Designing a minibinder against a Campylobacterales cupin

The target is a cupin from Campylobacterales, possibly one domain of a larger protein. Its site consists mostly of loops, with a little helix and strand, and mixes nonpolar surface with charged side chains and exposed backbone. Every structure and binding effect described here is computed, and none has been measured.

The target sequence is: MFTLTSKASLILATLVCTFSLLQANEVAIVVDPNDLSIKWGGCPAFIGEGCQIAILHGDPTKNNLDILFKVPADFTIPHHWHTSAERMILVSGNMMLSYDNQKTELIKTGMYAYGPAKRPHTAYCQKGEPCVLFIAFEEPLDAHEVIKEVK

The starting binder, 81 residues long, is: ELVAGFVARIAAEDDPERRRLAYIELRERALRTPPRSPAQRRAARAVRRSLARFRRGEADFYEGYLAMREFLSLLEEARRQ

Predicted starting complex, target first:
Amino acid sequence: MFTLTSKASLILATLVCTFSLLQANEVAIVVDPNDLSIKWGGCPAFIGEGCQIAILHGDPTKNNLDILFKVPADFTIPHHWHTSAERMILVSGNMMLSYDNQKTELIKTGMYAYGPAKRPHTAYCQKGEPCVLFIAFEEPLDAHEVIKEVK
Amino acid sequence: ELVAGFVARIAAEDDPERRRLAYIELRERALRTPPRSPAQRRAARAVRRSLARFRRGEADFYEGYLAMREFLSLLEEARRQ
């Protein structure tokens, strides 16, 4: 009667161990935001000419996307919102950032900003240097212009 | 449904070359609808520029992705009116 308990314990232990192998299929990356090899692409048309986005890591159709967002100096980013929250560091330039119902804030190089999901906002890159903003998104990338209805 | 269909088609394709070809095809298909508003014309121009860069191999895979979402969204909205 006591021989079956030893075999049952061994079988349970082996079953627990057999499914733990997950292969990493990503590699670590390091990117200098000033690297000339960065591939800059276009923004939504409503933001205007001169706006550029580069994908640093991830897939814009999926969760967890990291980008650089670049606009020229003296540039206004129109009123818009994203489905995702934004976690941001200003890489260069000086940017006025205005979330609806909050005080406008000046962010300088190295400062962090958190934009809540779906919160409409505007921004302005001050005269001087272009603004480059690192943005981490939790959810798939989108942007929605706040358009006043025309009657 | 235009935006959802576009996103789903691209998200489902893991092979880089097949995603590139699908992205080109979907942009060409969308551009067959003439833009009828200033917003649609702006978005269509951005999609067309990105498509040209893509064909020349001068852009990364996601060049013009947001402009494409924007154009499709504007087309959807126009259909509901």
């Amino acid at each position: 009667m006591f021989t079956l308990t030893s075999k049952a314990s061994l079988i349970l232990a082996t079953l627990v161990c057999t499914f733990s192998l997950l292969q990493a299929n990503e590699v670590a990356i390091v990117v200098d935001p000033n690297d000339l090899s960065i591939k800059w692409g276009g923004c939504p048309a409503f933001i205007g000419e001169g706006c550029q986005i580069a994908i640093l890591h991830g897939d814009p159709t999926k969760n967890n996307l990291d980008i650089l967002f670049k606009v020229p100096a003296d540039f206004t980013i129109p009123h818009h919102w994203h489905t995702s929250a934004e976690r941001m560091i200003l890489v260069s330039g000086n940017m006025m950032l205005s979330y609806d119902n909050q005080k406008t804030e000046l962010i300088k190089t190295g400062m962090y900003a958190y934009g809540p999901a779906k919160r409409p906002h505007t921004a302005y890159c001050q005269k001087g240097e272009p603004c480059v903003l690192f943005i981490a998104f939790e959810e798939p990338l989108d942007a929605h212009e706040v358009i006043k209805e025309v009657k | 449904e235009l935006v959802a269909g576009f996103v789903a088609r691209i998200a489902a394709e893991d092979d880089p070359e097949r995603r590139r070809l699908a992205y080109i095809e979907l942009r060409e298909r969308a551009l067959r609808t003439p833009p009828r508003s200033p917003a649609q014309r702006r978005a269509a121009r951005a999609v067309r520029r990105s498509l040209a860069r893509f064909r020349r191999g001068e852009a990364d895979f996601y060049e013009g992705y947001l402009a494409m979402r924007e154009f499709l969204s504007l087309l959807e909205e126009a259909r509901r009116q």

At the outset, the binder's fourth helix lies across the site, presenting Y62, E63, Y65, L66 and E70, while its first helix sits against target T61. Each variant is made from, and compared with, the best design so far, which we call the parent sequence.

We begin with V7H, D14R and Y62S together. It seems from the prediction that this variant binds far less strongly than the parent sequence. In the parent, binder V7 rests on target T61, binder D14 forms a salt bridge with target K62, and binder Y62 lies against target I55, D59 and P60. The variant has no reliable placement. A reversed charge and a lost aromatic ring are both plausible causes, but we cannot separate the three changes.

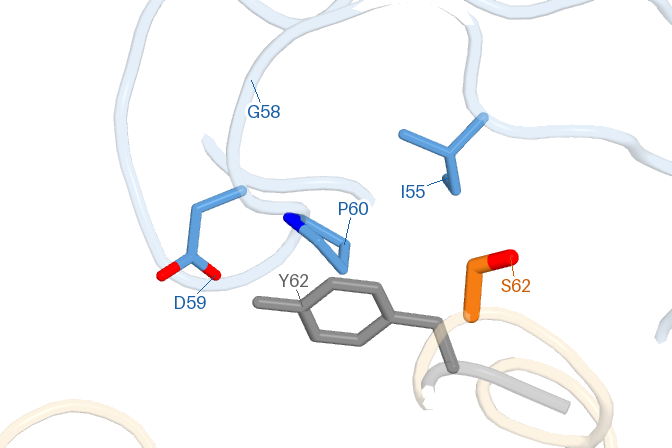
Y62S is shown on the parent's pose near target I55, G58, D59 and P60, with the old side chain gray, the new one orange and target residues blue. These views use one predicted model apiece and draw its polar contacts as dashes; the text follows the consensus of the predictions, so the two can differ.

Upon A11Y, the complex is predicted to form far less readily. Binder A11, in the first helix, only grazes target T61 and K62, and with tyrosine there the binder finds no convincing position. The space may be too tight for a ring.

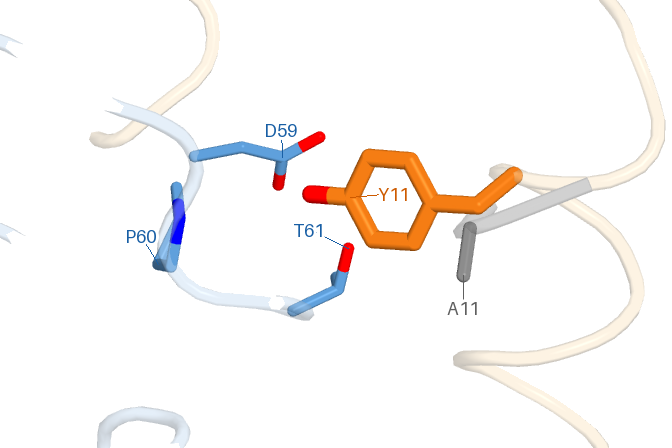
A11Y is laid onto the parent's pose near target D59, P60 and T61.

So, E70Q versus the parent sequence: the variant is predicted to bind far more weakly. Binder E70 sits against target P44 and A45 and hydrogen bonds to the backbone of A45 and F46. Glutamine keeps the size but drops the charge, and the pose becomes uncertain. A carboxylate is probably the better partner for backbone amides here.

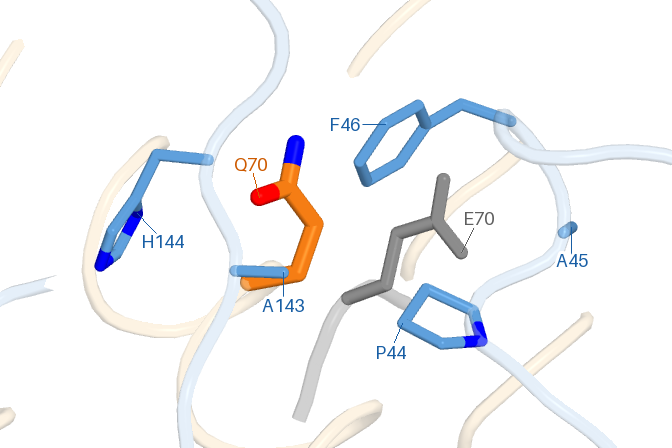
E70Q is shown with target P44, A45, F46, A143 and H144.

For Y65S, the computed strength of binding shrinks sharply. The binder's tyrosine covers target P60 and T61, whereas the serine variant has no dependable pose. Serine is presumably too small to cover that loop.

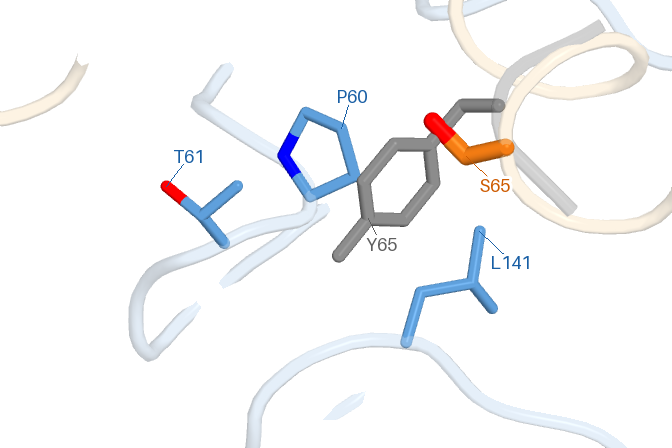
Y65S is laid onto the parent's pose near target P60, T61 and L141.

In the R53E variant, the binder's modelled hold on the target is stronger, and this becomes the parent sequence. Binder R53, in the third helix, only brushes target W40, and the glutamate makes no lasting contact, but the binder shifts. Its R42 gains a salt bridge with target E145, and its Y62 trades a hydrogen bond to target D59 for bonds to the backbone of G42 and I53. Binder V7 and D60 lose some packing. The benefit appears indirect, perhaps arising from the new seating.

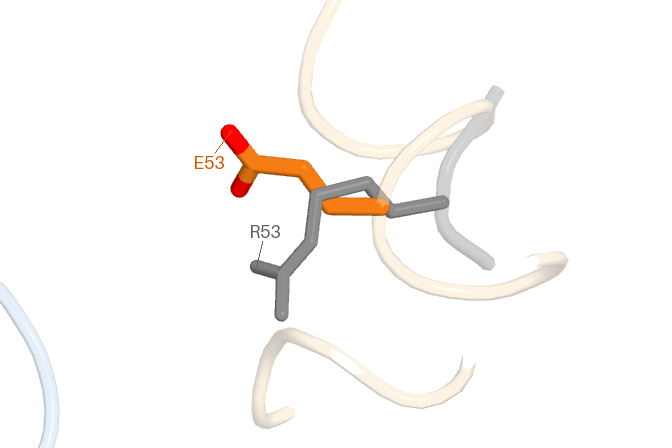
R53E is shown with the old binder laid onto the new pose and no target residue close enough to draw.

Next come Y65F, L66F and R69Y, whose predicted effect on binding is strongly unfavorable. In the parent, binder R69 forms a salt bridge with target D142 and a hydrogen bond to the backbone of P140. Tyrosine instead leans on target P44. Binder F65 adds target P60 to its contact with T61, while F66 leaves L66's partners P44 and D142 and reaches toward G41, G42, I53 and I55. The pose moves, and the salt bridges to target E145 and K39 break. The new aromatic packing apparently cannot repay the polar losses, though no single change can be blamed.

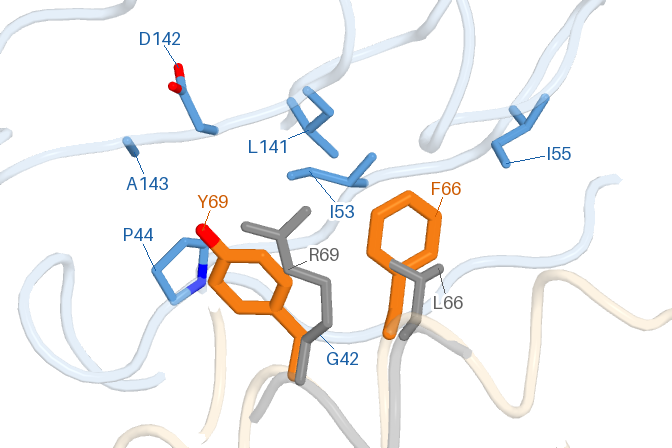
L66F and R69Y are shown, with the old binder laid onto the new pose, near target G42, P44, I53, I55, L141 and D142.

It seems that A52E, as modelled, binds far less strongly than the parent sequence. Binder A52, in the third helix, has no regular partner on the target, yet the variant cannot be placed with confidence. The contacts do not explain this.

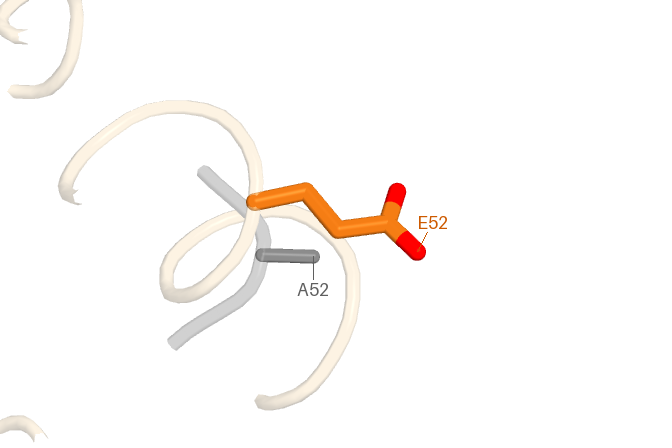
A52E is shown with no target residue close enough to draw.

Upon Y65F, R69F and E77R, the complex is predicted to form less readily. Binder F65 lies on target P60 and T61, F69 exchanges arginine's polar contacts for packing on target P44 and L141, and R77 reaches target A45 and F46, which E77 does not. The binder shifts again, losing its R42 salt bridge and the bonds from its Y62 to the backbone of target G42 and I53. Once more, added packing seems a poor trade for polar anchors.

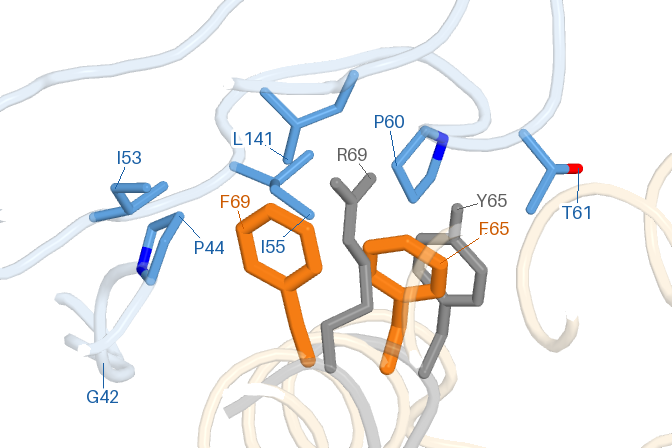
R69F and Y65F are shown, with the old binder laid onto the new pose, near target P44, P60, T61 and L141.

So, D14N, L66V and R69M versus the parent sequence: the variant is expected to bind much more weakly. It removes the charges that pair with target K62 and D142, and shortens the leucine that fits against target P44, L141 and D142. No trustworthy pose emerges, and any of these losses could contribute.

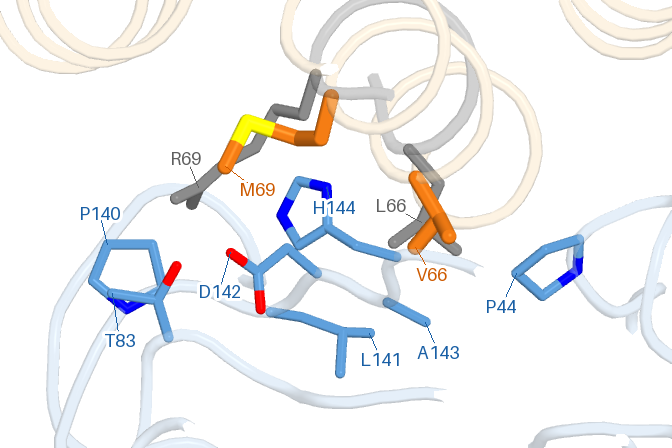
R69M and L66V are shown with target P44, T83, P140, L141 and D142.

For R29E, the predicted strength of binding falls steeply. Binder R29 is in the second helix and makes no persistent contact with the target. The variant's placement is uncertain, and no lost contact accounts for that.

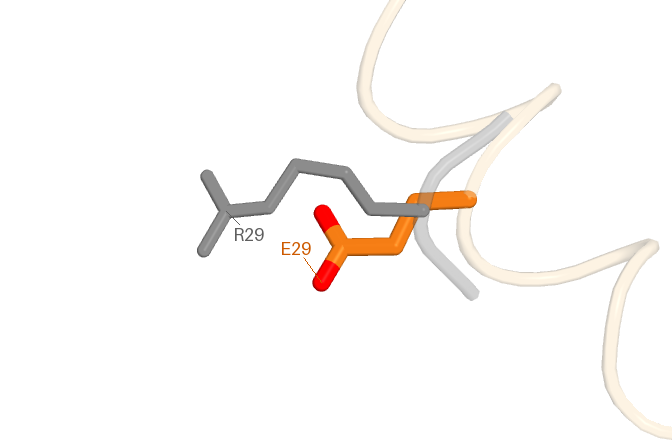
R29E is shown with no target residue near enough to appear.

In the variant combining R29E, A52E and R55L, the binder's computed hold is far stronger, and all three changes enter the parent sequence. None of these binder positions keeps up a contact with the target, before or after. Notice that R29E and A52E each fare very badly alone on the same parent. R55L is never tested alone, so we cannot say whether it or the combination is responsible. An effect on the binder's own helices or overall charge is possible, but the contacts give no answer.

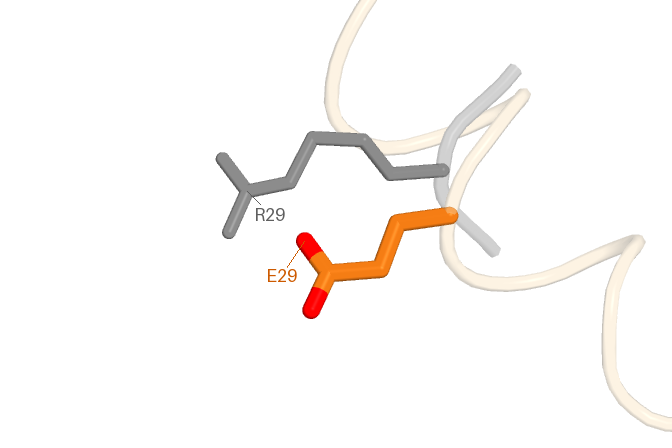
R29E is shown in the triple variant, with no target residue close enough to draw.

For A11P, the predicted effect on binding is strongly unfavorable. The backbone of binder A11 now hydrogen bonds to target K62, and with proline that bond disappears. So does the salt bridge from binder D14 to the same lysine, while binder E13 approaches the like charge of target D59. Proline probably distorts the first helix. Taken with A11Y, this suggests a position suited to a small residue that favors a helix.

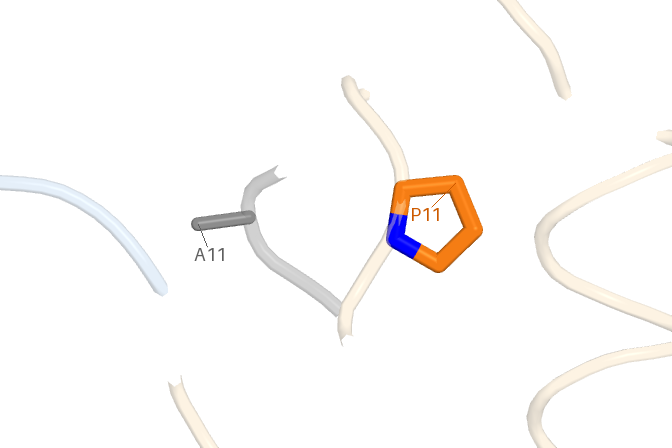
A11P is shown with the old binder laid onto the new pose and no target residue close enough to draw.

It seems from the model that S73Q binds more strongly than the parent sequence, and we carry it forward. Binder S73, in the fourth helix, touches target H144. Glutamine keeps that contact and also reaches target W81. Its extra length likely lets it lie against both rings while keeping a polar tip.

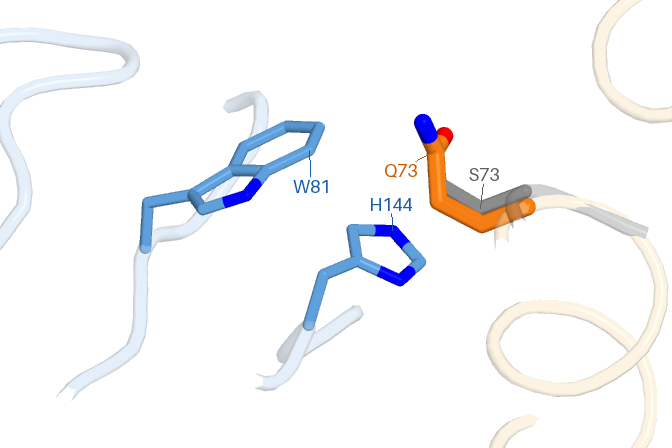
S73Q is shown with target W81 and H144.

Upon Y65F alone, the complex is predicted to form far less readily. Either ring sits against target T61 and P140, but the variant loses the bond from binder A11 to target K62 and the packing of binder E63 on target G41. The hydroxyl may help seat the binder, although the contacts reveal no direct role for it. Since serine also fares badly in an earlier parent, the whole tyrosine appears to matter.

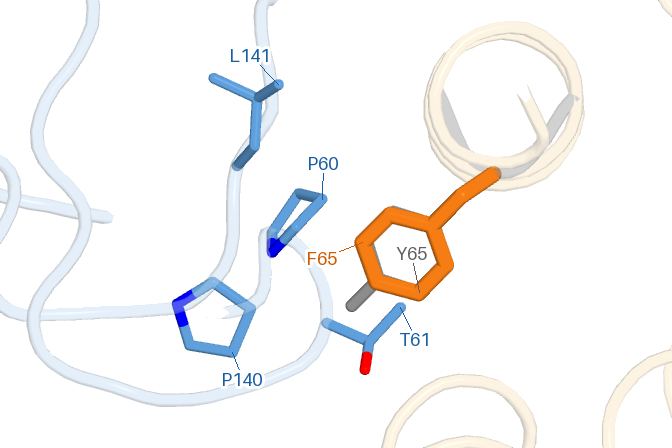
Y65F is shown with target P60, T61, P140 and L141.

So, F61T versus the parent sequence: the variant is computed to bind far more weakly. Binder F61, in the fourth helix, rests on target T61, and its replacement leaves the pose unresolved. Threonine offers less nonpolar surface and suits a helix less well, either of which could matter.

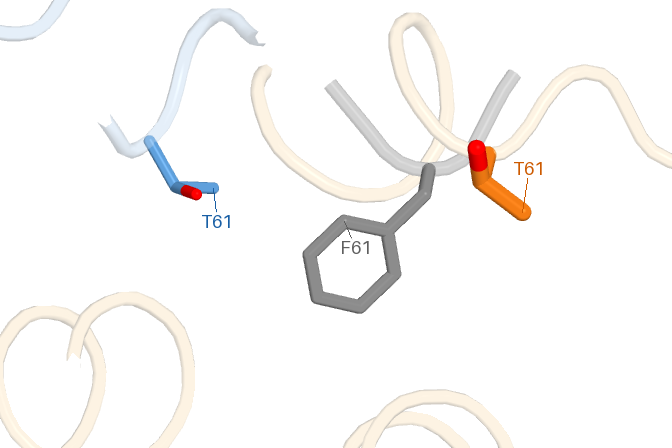
Binder F61T is shown beside target T61.

For Y62L, the expected strength of binding shrinks greatly. Binder Y62 nestles against target G41, G42, I53, I55 and P60, and hydrogen bonds to the backbone of G41, G42 and I53. Leucine retains only the packing on I53 and P60. This pocket has nonpolar walls and exposed backbone, so it probably needs both the ring and the hydroxyl.

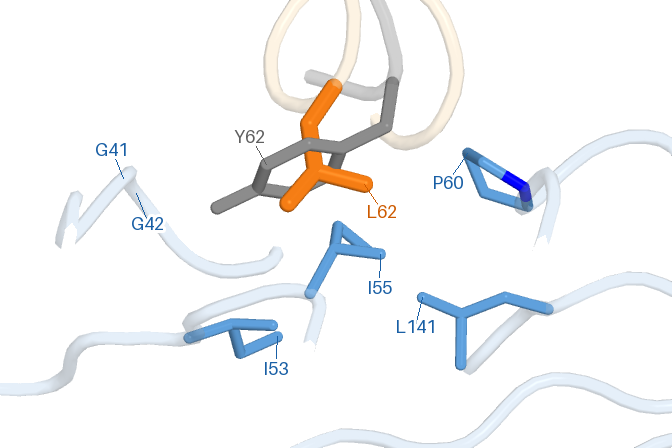
Y62L is shown with target G41, G42, I53, I55, P60 and L141.

In the R69W variant, the binder's predicted hold is far weaker. Binder R69 hydrogen bonds to target T83 and the backbone of P140 and L141, and pairs with D142. With tryptophan, no credible pose is found. A rigid, neutral ring presumably cannot replace a flexible, charged donor, which agrees with the other variants that replace this arginine.

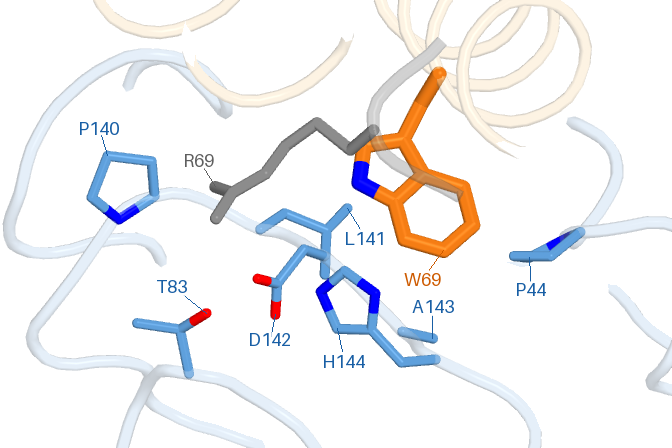
R69W is shown with target P44, T83, P140, L141, D142, A143 and H144.

The best design overall carries R29E, A52E, R53E, R55L and S73Q. It is predicted to bind far better than the start, with a confidently modelled interface.

Its sequence is: ELVAGFVARIAAEDDPERRRLAYIELREEALRTPPRSPAQRRAARAVRRSLEEFLRGEADFYEGYLAMREFLQLLEEARRQ

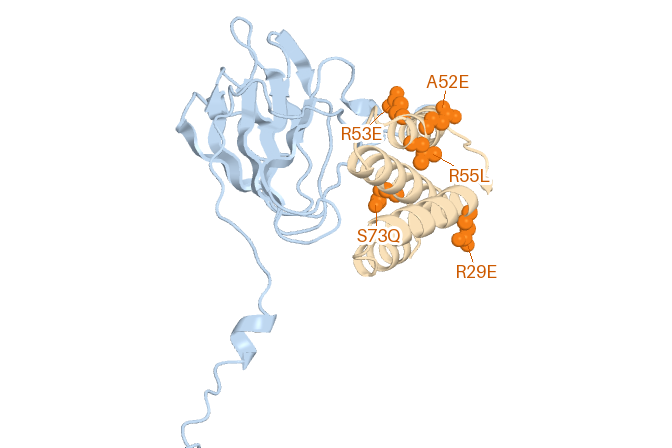
The final complex has the target in pale blue, the binder in pale orange and the side chains that differ from the start as orange spheres.

What, then, does this target want? The predictions favor an interface carried by the binder's fourth helix. That means tyrosine at 62 for the pocket around target G42 and I53, tyrosine at 65 and phenylalanine at 61 against target T61, arginine at 69 for target D142 and the nearby backbone, and glutamine at 73 against target W81 and H144. Glutamate is favored at binder 70, which ends up bonding to target H144 and the backbone of E145, though it is tested only in the starting pose. Leucine at binder 66 and aspartate at 14 also look worth keeping, but are changed only alongside other positions.

The predictions disfavor bulk or proline at binder 11, loss of either tyrosine's hydroxyl, and trading polar anchors for aromatic packing. They also favor the combination of binder E29, E52, E53 and L55, which makes no steady contact with the target, so changes away from the interface deserve testing both alone and together.